# Designing a minibinder against an actinomycete acylphosphatase

The target is an acylphosphatase from Actinomycetes, or possibly one domain of it.

Target sequence: MTDESDVRGREVRGRDDGDRDDGGRDQGACTEKSQLVIWVTGQVQGVGFRWWVREQASALGLGGSASNLEDGSVEIVLEGTRSDCAEVLAKVQRGGAPGRVESAVHRWGPRTGATTFTVS

The starting binder is a helical protein of 84 residues: NKLRELAKEAEEKERRVFEENRESAIKVLAGDPEEHKFDLYVLLDNLTDVAVELIKKYGVSEEEYKRIGRKIFEELAEEVLRNR

Structure prediction before any mutation:
Amino acid sequence: MTDESDVRGREVRGRDDGDRDDGGRDQGACTEKSQLVIWVTGQVQGVGFRWWVREQASALGLGGSASNLEDGSVEIVLEGTRSDCAEVLAKVQRGGAPGRVESAVHRWGPRTGATTFTVS
Amino acid sequence: NKLRELAKEAEEKERRVFEENRESAIKVLAGDPEEHKFDLYVLLDNLTDVAVELIKKYGVSEEEYKRIGRKIFEELAEEVLRNR
Repeated sequence: MTDESDVRGREVRGRDDGDRDDGGRDQGACTEKSQLVIWVTGQVQGVGFRWWVREQASALGLGGSASNLEDGSVEIVLEGTRSDCAEVLAKVQRGGAPGRVESAVHRWGPRTGATTFTVS
Repeated sequence: NKLRELAKEAEEKERRVFEENRESAIKVLAGDPEEHKFDLYVLLDNLTDVAVELIKKYGVSEEEYKRIGRKIFEELAEEVLRNR
């Protein structure tokens, strides 16, 4: 039952990603561990950005790393649920971090099993 | 003798970070850490760059780097908080 209806009104929902609700939906996919890699450019080295990211990731229990690259960018690796990783990406894009984020590009991939978050 | 020289150089490099970032370090020590968290992040960011250099280039162990950093931070805290 697709678009015609509801979505149903049901939600009004709108749809946002409202995510589905209950109903046997995609619950497993949201809880499976994934890796998100983000490359951030801007004024992001030497300003405390990697440690701010570590704080955001640790608050959600994510493993991974934040590393300064030689081209002046920062590479962030996050491992955890897709929703938690996406939340950190959203925080990077919304602002509030030290420095100035000019761009953030990302890719999803298979996890490597990181359980702690390191800054390097 | 070689290990002692490396530890001395590591300590000198870490102390330089605290000297160059002394105002931020004092704000973190003397104030509410939540109100000065960005100063803490800047300090840690600069310490991380030195840590990477010491560990990768000079072979200093991560444990030794952390021990030195804690020692220096505690010395600064005593200077700031007990100066009266």

The target's site centers on a loop from Gln45 to Gly48 and the following helix, which carries Arg50, Trp51, Trp52 and Glu55. Nearby lie Asn68, Pro98, Val119 and Ser120. The binder faces this site with its third helix.

All structures here are computed, and effects on binding are inferred from those models rather than measured. Each design is compared with the parent, the best design so far.

## The third helix and the target's loop

What happens if binder tyrosine 41 changes to glutamate and aspartate 45 to asparagine?

Prediction: Binding is expected to suffer greatly, and no reliable pose emerges. The parent's Tyr41 rests against target Gly48, Trp51 and Trp52, while Asp45 hydrogen-bonds to the loop backbone and pairs with target Arg50. Losing the ring, the charge or both could be responsible.

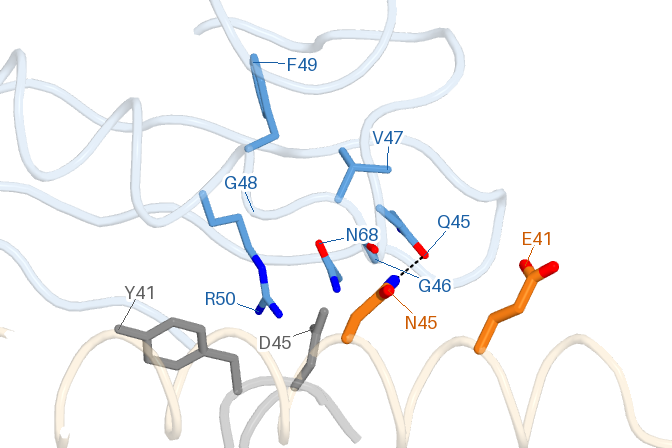
Tyrosine 41 to glutamate and aspartate 45 to asparagine near target Gly48 and Arg50, with old side chains gray, new ones orange and target residues blue. In every panel, a dashed line is a polar contact in that particular model; the discussion ignores those that don't recur across predictions.

How does the binder fare with lysine 37 to arginine and valine 42 to arginine?

Prediction: The modelled interface improves, and this design becomes the parent. Arg42 lies against target Val47 as valine did, and position 37 still has no steady partner. Binder Phe38 gains contact with target Ala97, and Asn46 bonds to the backbone of target Gly46. Neither substitution can be credited alone.

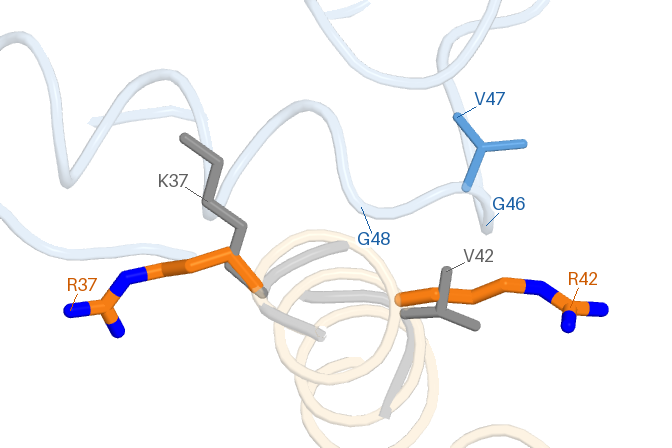
Lysine 37 to arginine and valine 42 to arginine, with target Gly46, Val47 and Gly48.

What follows from binder aspartate 45 to lysine and aspartate 49 to tyrosine?

Prediction: The calculation strongly disfavors the pair and cannot place the binder with confidence. Both aspartates formed salt bridges with target Arg50, and Asp49 also bonded to target Asn68. Lysine probably repels the arginine, and tyrosine offers no compensating charge.

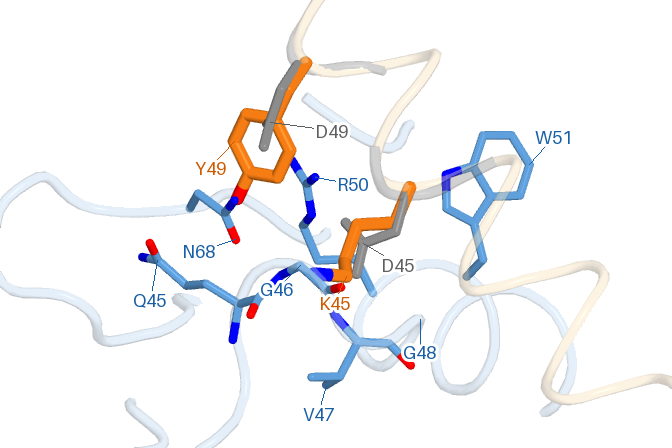
Aspartate 45 to lysine and aspartate 49 to tyrosine, overlaid on the parent's pose near target Arg50 and Asn68.

What about binder tyrosine 41 to arginine with arginine 42 to glutamate?

Prediction: These are predicted to impair binding severely, leaving the pose uncertain. Tyr41 lay against the target's tryptophans and Glu55, and Arg42 against target Val47. A flexible charged chain may be a poor replacement for the ring, though Glu42 could share the blame.

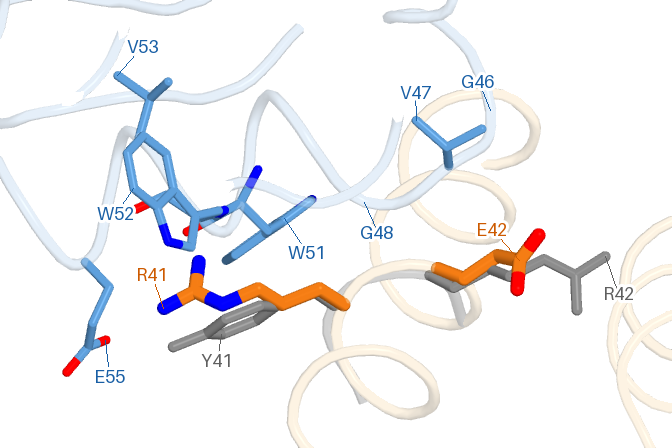
Tyrosine 41 to arginine and arginine 42 to glutamate, overlaid on the parent's pose near target Val47, Trp51 and Trp52.

## Around the target's Arg50 and Trp51

What do binder arginine 42 to methionine and threonine 48 to valine do?

Prediction: The modelled interface deteriorates sharply. Met42 keeps the contact with target Val47, but Val48 lacks the hydroxyl that bonded to target Trp51 and merely rests against it. Binder Leu44 loses its backbone bond to that tryptophan, and Asp45 loses part of its hold on the loop. The hydroxyl may help position the helix, although its effect is not isolated.

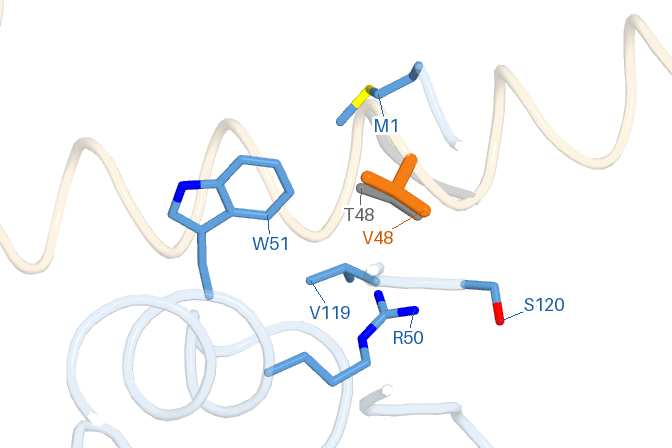
Threonine 48 to valine near target Trp51, Val119 and Ser120, with the parent overlaid on the new pose.

How do binder leucine 44 to isoleucine and aspartate 45 to glutamate compare with the parent?

Prediction: The pair is predicted to be deleterious. Glu45 still binds the loop backbone and target Arg50, but positions 44 and 48 lose their hydrogen bonds to target Trp51, and Thr48 leaves target Val119 and Ser120. The longer acid or the branched isoleucine may nudge the helix aside.

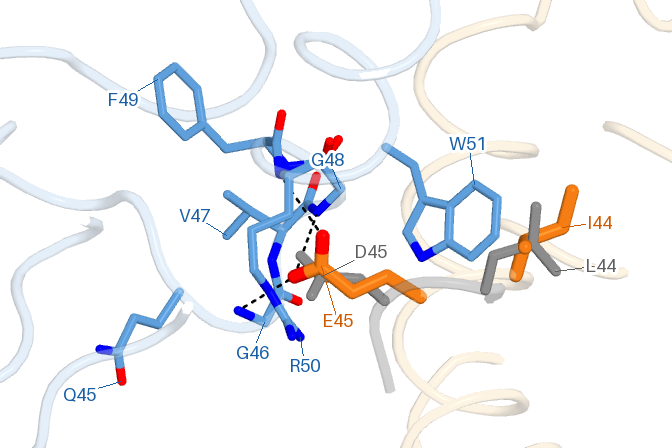
Leucine 44 to isoleucine and aspartate 45 to glutamate, with target Gly46 through Trp51.

What if binder arginine 42 and aspartate 45 both change to valine?

Prediction: The design is heavily disfavored by the calculation, with no dependable pose. Val42 sat against target Val47 in the starting design, so suspicion falls on Val45, whose side chain can neither accept the loop's hydrogen bonds nor pair with target Arg50.

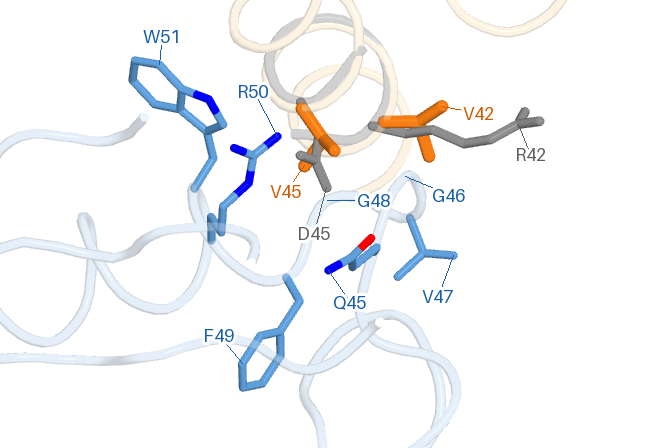
Arginine 42 to valine and aspartate 45 to valine, overlaid on the parent's pose near target Val47 and Arg50.

## The helical bundle and its binding face

What comes of binder leucine 47 to phenylalanine, in the third helix, and glutamate 74 to leucine, in the fourth?

Prediction: Binding is predicted to improve greatly, and both substitutions pass into the new parent. Neither position steadily touches the target, before or after. The pose shifts, bringing Asp45 against target Trp51, while Asp45 lets go of target Phe49 and Thr48 of target Ser120. These contacts do not explain the gain; the more hydrophobic side chains might alter how the binder's helices pack.

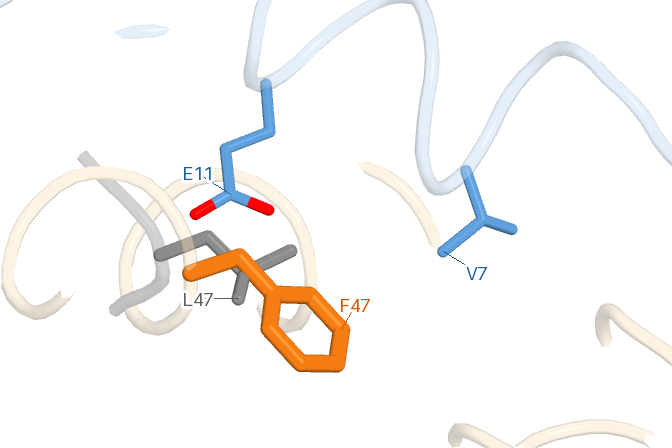
Leucine 47 to phenylalanine with target Val7 and Glu11, the parent overlaid on the new pose.

What is the effect of binder glutamate 14 to aspartate, in the first helix, and aspartate 49 to proline, in the third?

Prediction: A large loss of binding is expected. Position 14 has no steady target contact either way, but Pro49 gives up the links to target Arg50 and Asn68. The pose moves, and Leu44 and Asp45 lose hydrogen bonds, though Asp45 gains one to target Trp51. Proline lacks a backbone NH and may also distort the helix.

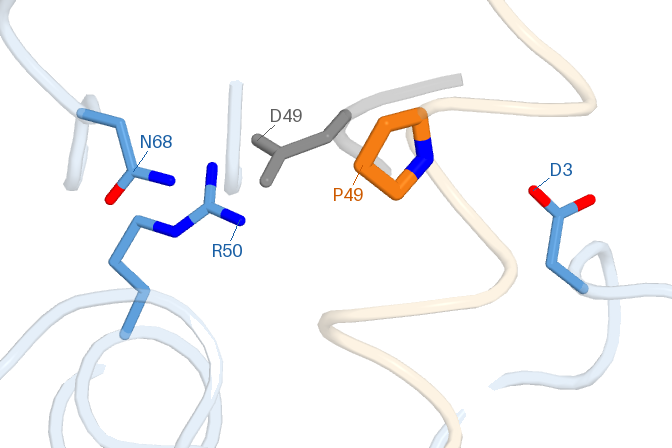
Aspartate 49 to proline, with target Arg50 and Asn68.

How does the interface respond to binder tyrosine 41 to leucine and, in the fourth helix, lysine 66 to asparagine?

Prediction: In the model it deteriorates markedly. Leu41 retains the contacts with target Gly48, Trp51 and Trp52 and reaches Pro98, but cannot make tyrosine's hydrogen bond to target Glu55. As the pose shifts, binder Phe38 leaves target Trp52. Position 66 makes no steady contact, so the likelier lesson is that hydrophobicity alone is insufficient at 41.

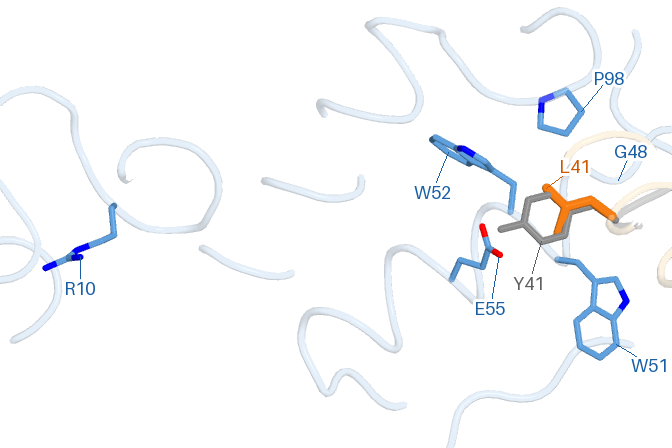
Tyrosine 41 to leucine, with target Trp51, Trp52, Glu55 and Pro98.

What happens with binder arginine 37 to lysine and, in the fourth helix, glutamate 62 to lysine?

Prediction: The combination is predicted to be highly deleterious. In the current parent, Arg37 forms a salt bridge with target Glu55, which Lys37 fails to keep in a shifted pose. Arginine's longer reach may matter, although the charge reversal at 62, which has no steady target partner, could contribute.

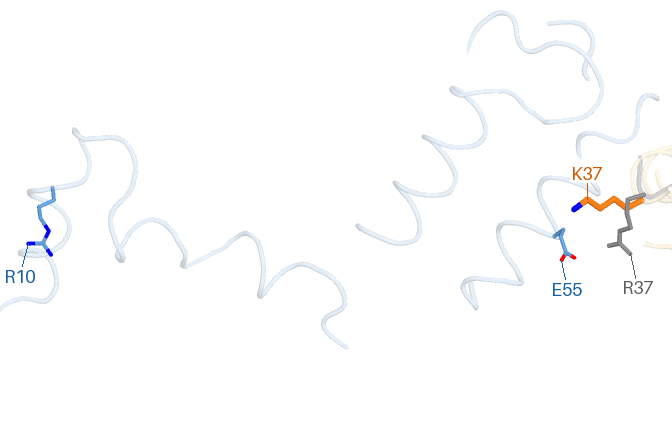
Arginine 37 to lysine, with target Arg10 and Glu55.

What about binder proline 33 to isoleucine, in a loop, and arginine 70 to lysine, in the fourth helix?

Prediction: The calculation weighs heavily against them. Neither position has a steady target contact before or after, yet the binder moves, separating Arg37 from target Glu55 and Asn46 from target Gly46. The effect seems indirect, perhaps because proline's rigidity helps orient the third helix.

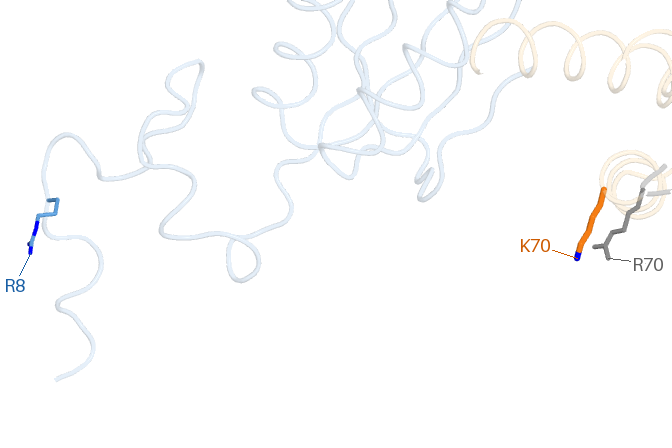
Arginine 70 to lysine, with target Arg8.

## Along the third helix and the preceding loop

How does the binder fare with phenylalanine 38 to leucine and aspartate 45 to leucine?

Prediction: Modelled binding is severely impaired, and no convincing pose is found. Phe38 covered target Trp52 and Gly96 through Pro98, a patch that leucine may fill less well. Leu45 also removes the carboxylate that held the loop and target Arg50.

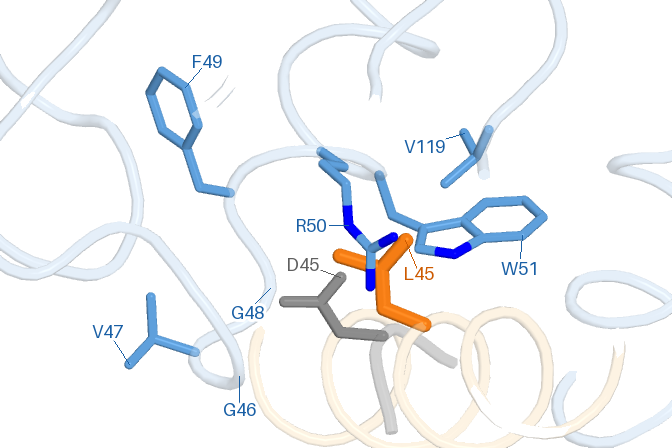
Aspartate 45 to leucine, overlaid on the parent's pose near target Gly46 through Trp51.

What results from binder tyrosine 41 to asparagine and asparagine 46 to leucine?

Prediction: The pair is strongly disfavored, and the binder's placement is unresolved. Asn41 is probably too small to span the target's tryptophans and Glu55 as tyrosine did, while the Leu46 side chain cannot reproduce asparagine's bond to the backbone of target Gly46.

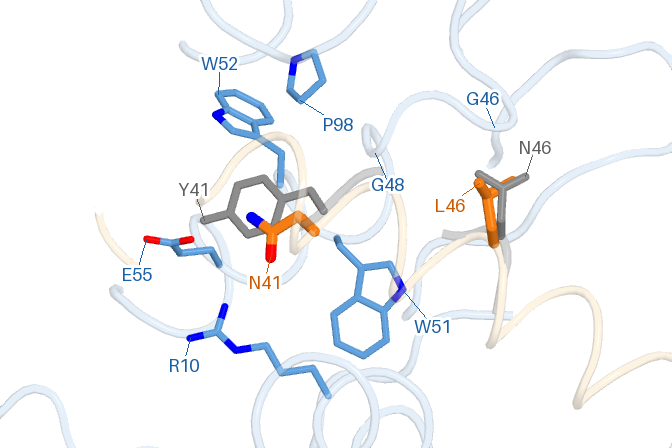
Tyrosine 41 to asparagine and asparagine 46 to leucine, overlaid on the parent's pose near target Gly46, Trp52 and Glu55.

What do binder leucine 43 to phenylalanine and valine 52 to tyrosine bring?

Prediction: The modelled interface worsens substantially. Val52 touched target Ser120, whereas Tyr52 finds no steady partner, and position 43 has none in either design. The pose shifts and Arg37 loses target Glu55. Either added ring may be too bulky for its surroundings.

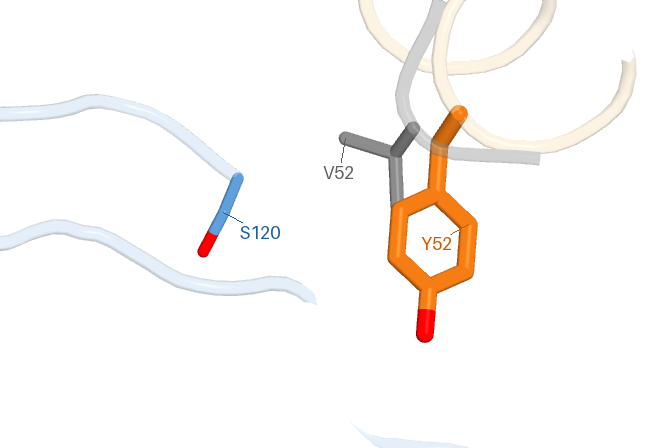
Valine 52 to tyrosine, with target Ser120.

What follows from binder glycine 31 to asparagine, in a loop, and arginine 42 to lysine?

Prediction: The substitutions are predicted to be roughly neutral, and the parent is kept. Position 31 has no steady contact with either residue. Despite a shift in pose, Lys42 lies against target Val47 as arginine did, suggesting that either long basic side chain serves.

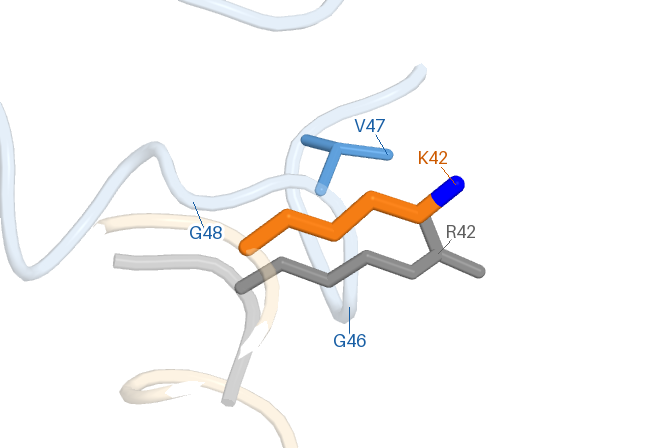
Arginine 42 to lysine, with target Gly46, Val47 and Gly48.

## What the target wants from a binder

The best design carries lysine 37 to arginine, valine 42 to arginine, leucine 47 to phenylalanine and glutamate 74 to leucine. Its interface is modelled with confidence, and it is predicted to bind far better than the starting design.

Its sequence is: NKLRELAKEAEEKERRVFEENRESAIKVLAGDPEEHRFDLYRLLDNFTDVAVELIKKYGVSEEEYKRIGRKIFLELAEEVLRNR

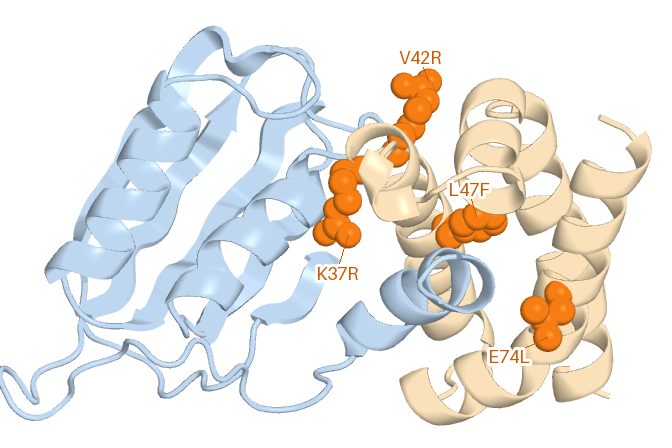
The final complex, with the target pale blue, the binder pale orange and side chains that differ from the start as orange spheres.

The predictions favor a binder helix with Asp45 against the target's loop backbone and Arg50, supported by Asp49 and Asn46. They favor aromatic Phe38 and Tyr41 against the target's tryptophans, with Tyr41 and Arg37 reaching target Glu55. Binder Leu44 and the hydroxyl of Thr48 hold target Trp51, a long basic residue suits position 42, and compact Val52 meets target Ser120. Phe47 and Leu74 are favored together without steady target contacts, while binder Phe73 rests on target Val7 and Arg8.

Because substitutions came in pairs, individual roles remain inferences. The calculations argue against replacing Asp45 or Tyr41, removing the acid at 49 or the hydroxyl at 48, placing proline in the binding helix, and adding bulk at 43 and 52 together.